# A nanobody against the helical face of a DUF86 protein

A helical glycine, flanked by hydrophobic and charged neighbours, marks this site on a DUF86 domain-containing protein from unclassified Elusimicrobiota. The binder is a 112-residue nanobody (VHH). All structures and binding effects described here are computed, and none is measured.

Target sequence: MLDRERILAKSGELERYLKELDEVFPANIEEYKKIEKKRSCERILQLIIECLIDIAKLFVKNLRLGIPSGENDLLKKLSEAKVLSASSAAALQSMRGFRNILIHDYADVDDALVFKYVMENSGDFDKIRREFLEFLKNGK

Starting nanobody: EVQLVESGGGLVQAGGSLRLSCVASGIDYDEFDGAWYRQPPGNERDWVATIFDKYIAYADSVKGRFTVSRDNAKNTLYLQMNSLEPEDTATYYCWDIMDDIWGQGTLVTVSS

Residues are numbered sequentially along each chain, with no antibody numbering scheme. Each round mutates the incumbent, the best design so far.

## CDR2 and the helix around target Y117

Introduced into the starting design, Y55H/Y58D produces a large loss in predicted binding. Binder Y55 lies against target L113, K116, Y117 and E120 and hydrogen-bonds to E120 and N121, while binder Y58 has no stable contact. The variant cannot be placed reliably, and the effects of its two mutations cannot be separated.

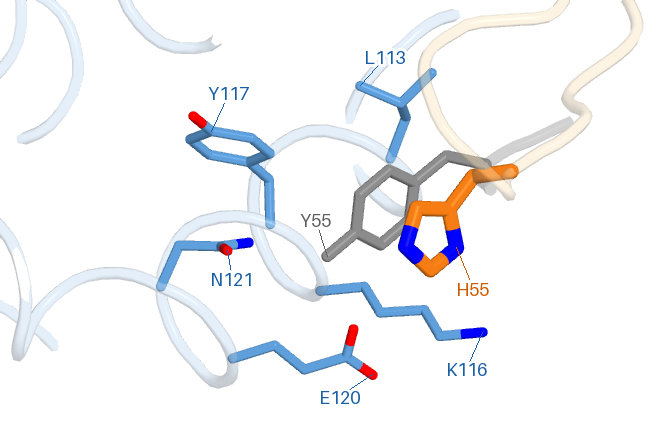
Y55H is laid onto the earlier pose, with the old side chain gray, the new one orange, and target L113, K116, Y117, E120 and N121 blue. Dashes in these pictures mark polar contacts in a single prediction; the text goes by what most predictions agree on, which may be fewer bonds.

The pair Y55H/Y58F is predicted to underperform the incumbent by a wide margin. Binder position 58 stays aromatic this time, yet again no dependable pose emerges, which points toward the shared Y55H.

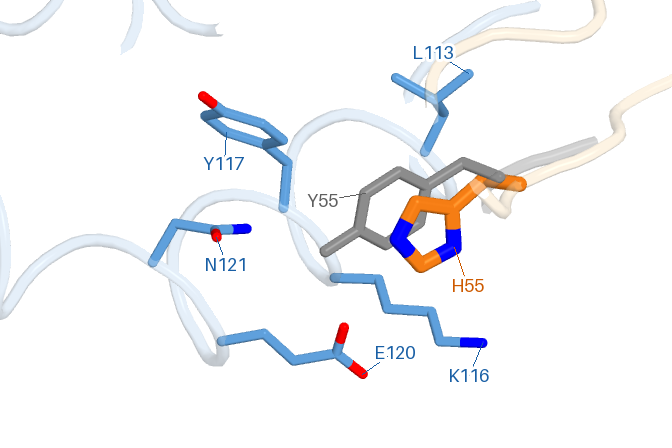
Y55H is overlaid on the earlier pose beside target L113, K116, Y117, E120 and N121.

When introduced alone, Y55T severely impairs modelled binding and leaves the binder's placement uncertain. Threonine keeps a hydroxyl, but is probably too short to cover the helix or reach target E120 and N121. The starting design remains the incumbent.

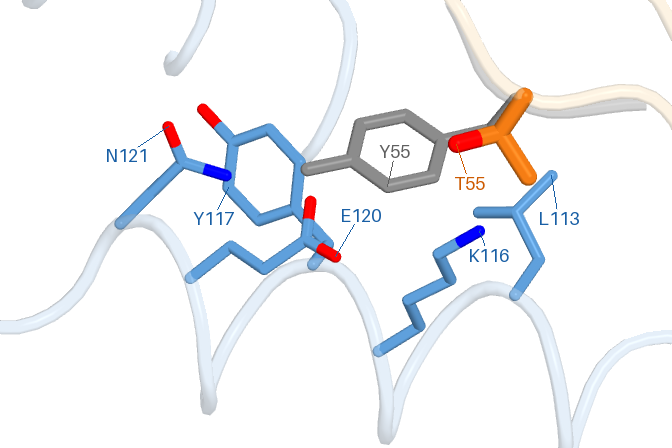
Y55T is superimposed on the earlier pose near target L113, K116, Y117, E120 and N121.

## CDR3 beside target R96

The M98R form of the binder is predicted to grip the target more tightly, and it becomes the incumbent. Methionine rests on target Q93, R96 and G97, with a backbone hydrogen bond to R96. Arginine gives up that packing, keeps the bond and adds another backbone bond to target N100, while binder D28 settles against target N72. The loop may simply sit better, since no salt bridge to the new charge appears.

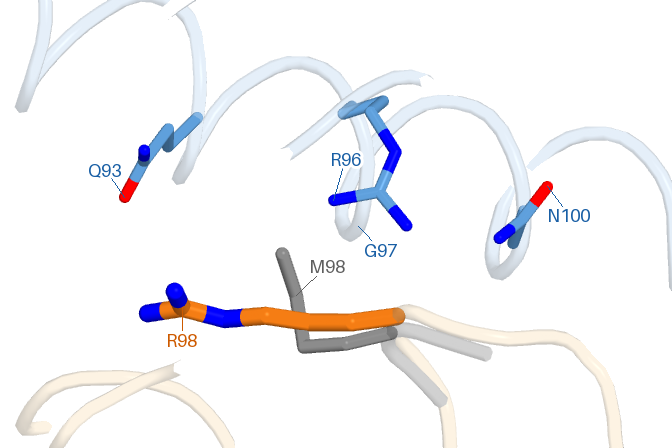
M98R is shown with target Q93, R96, G97 and N100.

## CDR2 at target E120 and N121

Modelled in complex with the target, the Y55M variant is seemingly a weaker binder. Methionine still covers target L113, K116 and Y117, but loses the hydrogen bonds to E120 and N121. The salt bridge from binder K54 to target E120 also goes, as do binder D28's contacts with target N72. Hydrophobic contact alone appears insufficient here.

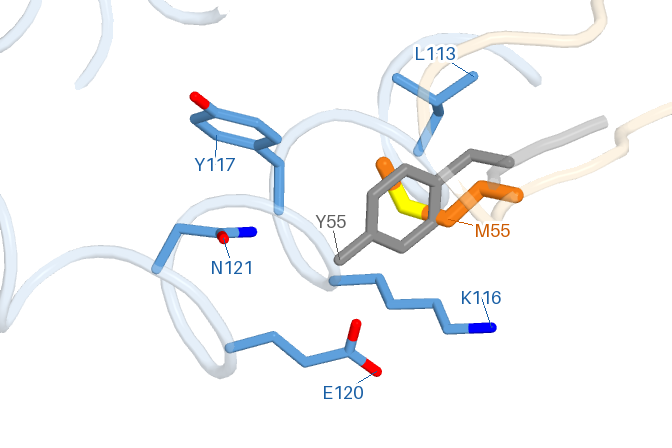
Y55M is shown with target L113, K116, Y117, E120 and N121.

In the next round, Y55W sharply lowers predicted binding. Tryptophan lies against the same target residues as tyrosine but bonds to neither E120 nor N121, and binder D28 again leaves target N72. A larger ring apparently cannot make up for a well-placed hydroxyl.

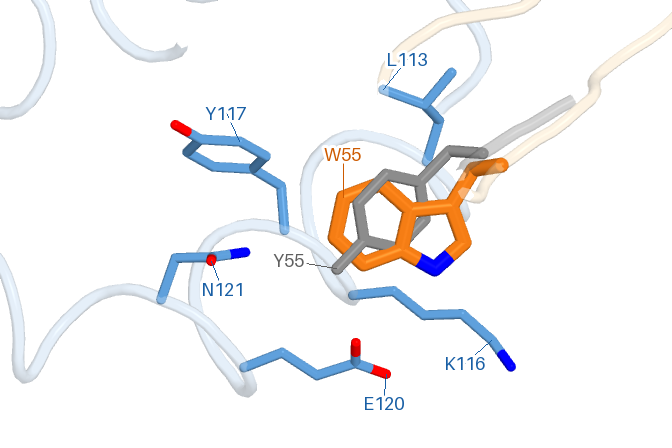
Y55W appears beside target L113, K116, Y117, E120 and N121.

Introduced into the incumbent, Y55F/R98I produces a large computed loss in binding. Phenylalanine, which is tyrosine without the hydroxyl, stays on target L113, K116 and Y117 but loses E120 and N121. Binder I98 keeps the backbone bonds and touches target Q93. The missing hydroxyl fits the earlier rounds as an explanation, although R98I may contribute.

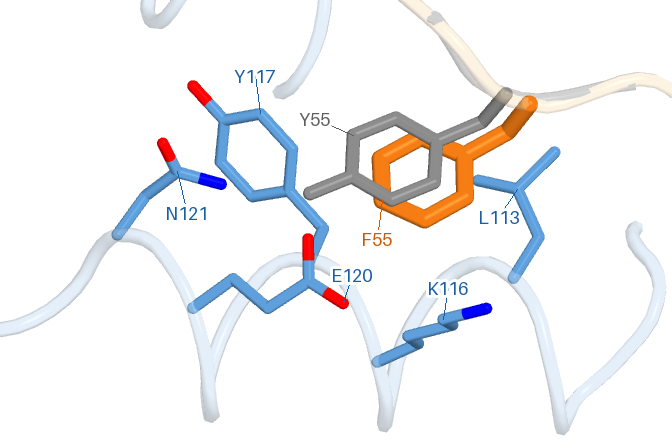
Y55F is drawn with target L113, K116, Y117, E120 and N121.

## The patch around target G97 and its rim

The combination D28N/F52E falls far behind the incumbent in the prediction, with no trustworthy pose. In the incumbent, binder F52 covers target G97, F98, I101 and Y117, and binder D28 hydrogen-bonds to target N72. Burying a carboxylate in that largely nonpolar patch is probably costly, though neither mutation is tested alone.

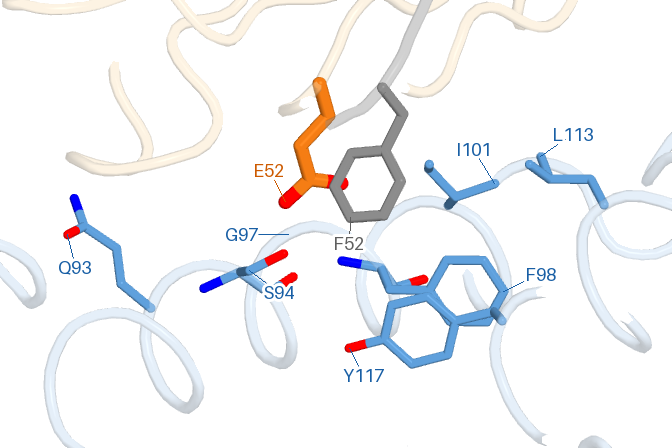
F52E is shown among target Q93, S94, G97, F98, I101, L113 and Y117.

When introduced into this binder, D100Y greatly impairs predicted binding. Binder D100 touches and hydrogen-bonds to target H104, whereas the variant has no well-defined placement. A bulky ring may not fit where the small acid sits.

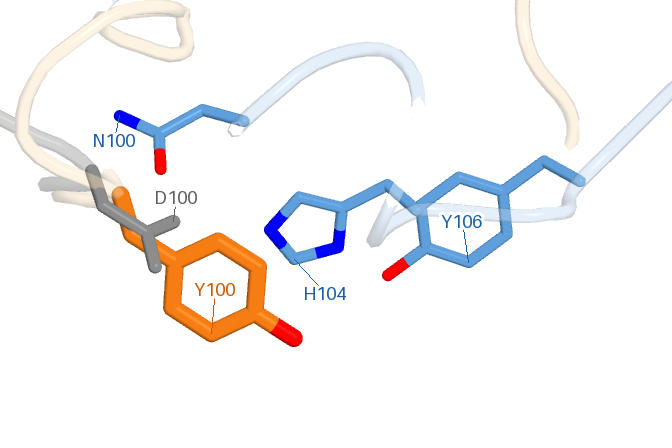
D100Y is laid onto the earlier pose near target N100, H104 and Y106.

The A57V/D99Y form is expected to hold the target far less tightly. Binder A57 rests on target L113, and binder D99 only grazes target R96. Both mutations add bulk, but with no reliable model of the variant complex, the contacts do not explain the loss.

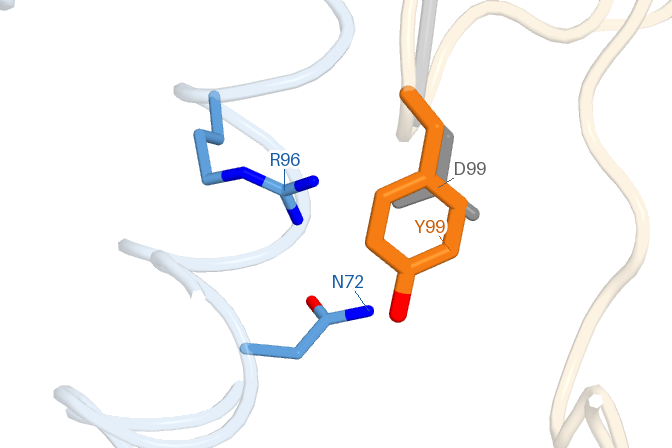
D99Y is overlaid on the earlier pose beside target N72 and R96.

The F52L variant, modelled with the target, appears to be a weaker binder. Leucine still reaches target G97, F98, I101 and Y117, but binder D28 loses target N72 and binder Y37 loses target Y106. Glycine leaves a shallow spot on a helix, and a flat ring may fill it in a way that better seats the whole nanobody.

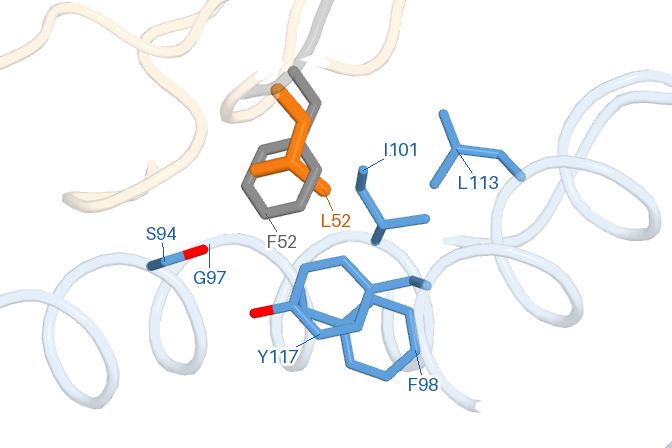
F52L is shown among target S94, G97, F98, I101, L113 and Y117.

Here Y29D/T50M raises predicted binding, and both mutations join M98R in the incumbent. Binder position 29 keeps its contact with target N72, while position 50 trades target L113 for I101 and V109. Binder F52 also picks up target S94, and framework W102 hydrogen-bonds to target Y106. Methionine's longer nonpolar reach plausibly suits this surface, but the gain belongs to the pair.

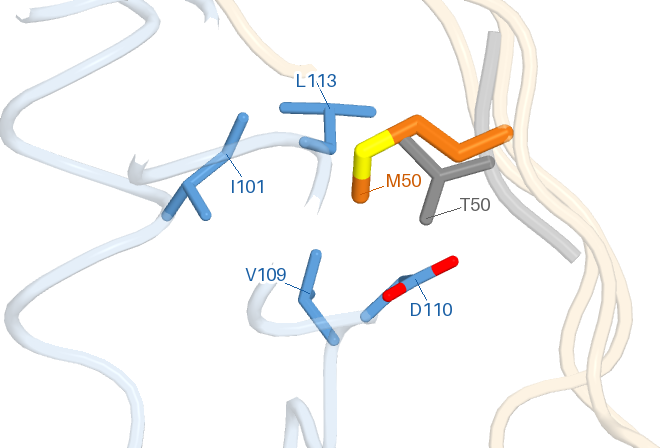
T50M is drawn with target I101, V109, D110 and L113.

Introduced into the new incumbent, I97M/D100S produces a steep drop in computed binding, and the pose becomes uncertain. Binder I97 normally lies on target G97 and I101 with a backbone bond to target N100, while binder D100 bonds to target H104. Losing either the branched side chain or the acid could unsettle CDR3.

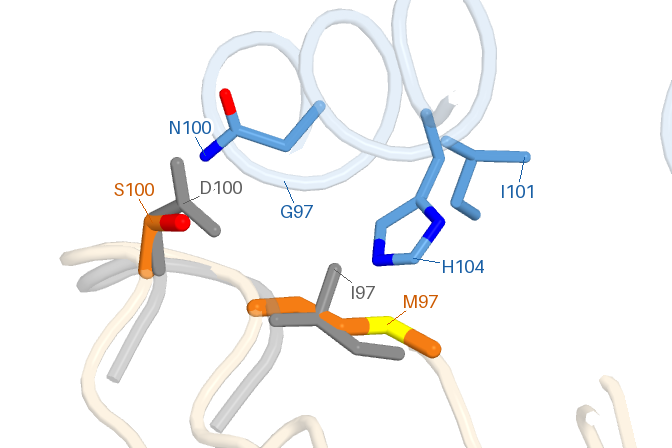
I97M and D100S are shown with target G97, N100, I101 and H104.

The set Y55W/I97K is predicted to underperform the incumbent badly, and no convincing pose is found. Y55W is already costly alone in an earlier round. Lysine would also bring a charge to target G97 and I101, but its share of the loss is unknown.

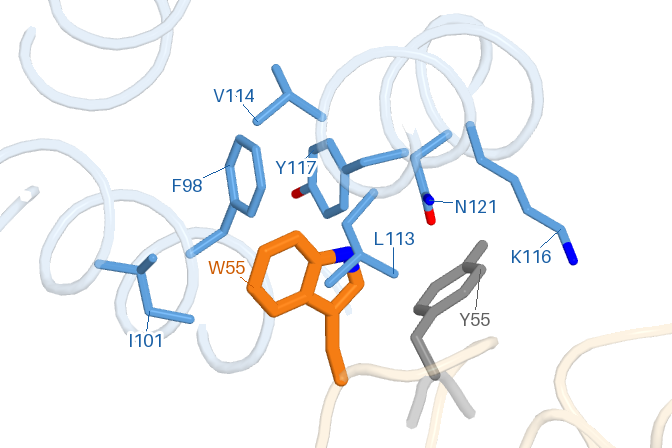
Y55W appears among target F98, I101, L113, V114, K116, Y117 and N121.

## The flanks near target D110, S94 and R96

When introduced together, A57R/D99N improve predicted binding, and both are carried forward. Binder position 57 exchanges packing on target L113 for a salt bridge with target D110. Binder position 99, which by now forms a salt bridge with target R96, makes a hydrogen bond to it instead. Elsewhere, binder D28 gains a backbone bond to target K76 while approaching the like-charged D73, and framework W47 replaces Y37 against target Y106. The new charge pair is a plausible source of the gain, but no variant isolates it.

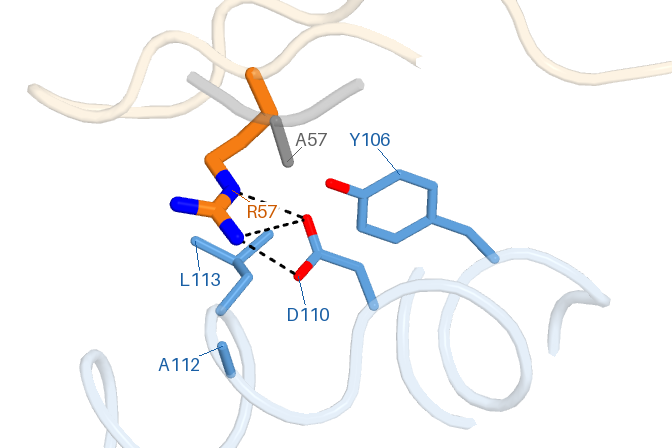
A57R is shown with target Y106, D110, A112 and L113.

The D53L form of the binder is predicted to grip less tightly. Aspartate only brushes target S94, Y117 and N121, whereas leucine lies against S94 and Y117. However, binder D28 loses its backbone bond to target K76, and binder D29 loses the salt bridge it now makes with target R96. The added packing seems to come at the expense of CDR1.

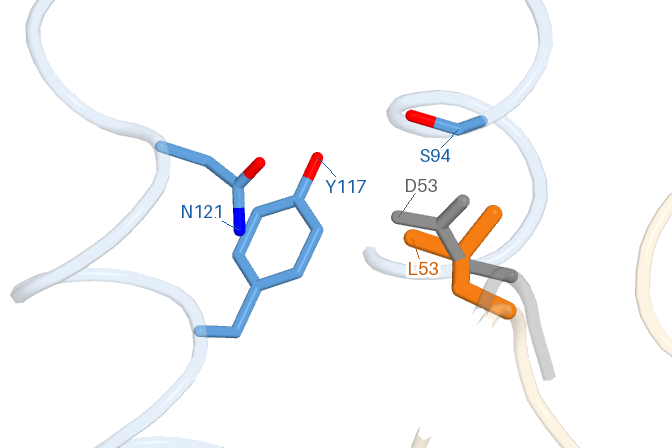
D53L is drawn beside target S94, Y117 and N121.

Modelled in the complex, the D29F/R98Y variant is seemingly a weaker binder. Binder F29 touches target N72 and Q93 but cannot form the salt bridge with R96. Binder Y98 retains the backbone bonds and adds contact with target G97, while binder N99 loses its hydrogen bond to target R96. Poorer polar pairing with that arginine may outweigh the extra aromatic contact.

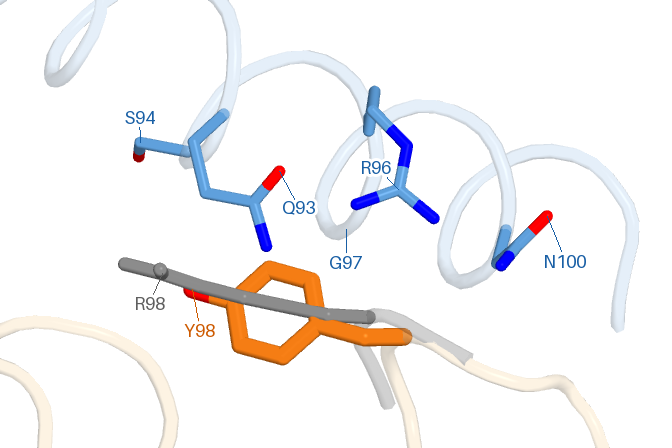
R98Y is shown with target Q93, S94, R96, G97 and N100.

Here D29Y/M50T, which restores two starting residues, lowers computed binding. Binder Y29 has no lasting contact where aspartate engages target N72 and R96. Binder M50 lies on target Y106 and L113 in the incumbent, whereas threonine scarcely reaches L113. The reversal supports the earlier gain from this pair, still without separating its members.

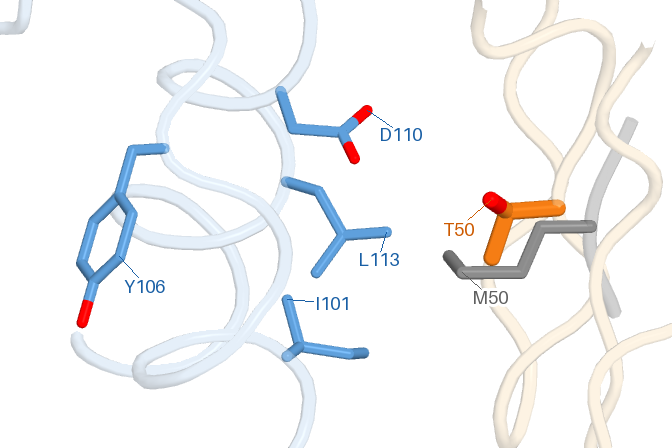
M50T is drawn with target I101, Y106, D110 and L113.

## The whole interface

The best design carries Y29D/T50M/A57R/M98R/D99N. It is predicted to bind far better than the start, and its interface is modelled with confidence.

Final nanobody: EVQLVESGGGLVQAGGSLRLSCVASGIDDDEFDGAWYRQPPGNERDWVAMIFDKYIRYADSVKGRFTVSRDNAKNTLYLQMNSLEPEDTATYYCWDIRNDIWGQGTLVTVSS

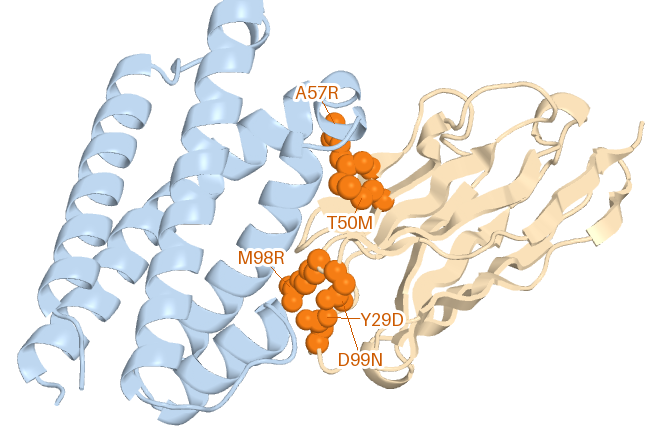
The whole final complex is shown with the target pale blue, the binder pale orange, and the side chains that differ from the start as orange spheres.

The predictions favor a nonpolar centre, with binder F52 and I97 over target G97 and I101, and binder W95, which is never varied, alongside. Position 52 does better with phenylalanine than with leucine. The clearest preference is for tyrosine at binder position 55, whose ring lies along the helix and which alone among the residues tried is seen to hydrogen-bond to target E120 and N121.

Around that centre, the predictions favor complementary polar side chains: binder D28 with target K76, binder D29 and N99 with target R96, binder K54 with target E120, and binder R57 with target D110. They also favor methionine at binder position 50 and arginine at 98, with backbone bonds from the latter to target R96 and N100. Of the retained mutations, only M98R is shown to help on its own.

The models argue against replacing binder Y55 or placing bulky side chains at binder positions 53 and 100. Paired mutations also suggest avoiding charge at binder positions 52 and 97, and avoiding aromatic residues on the rim where they displace polar partners of target R96.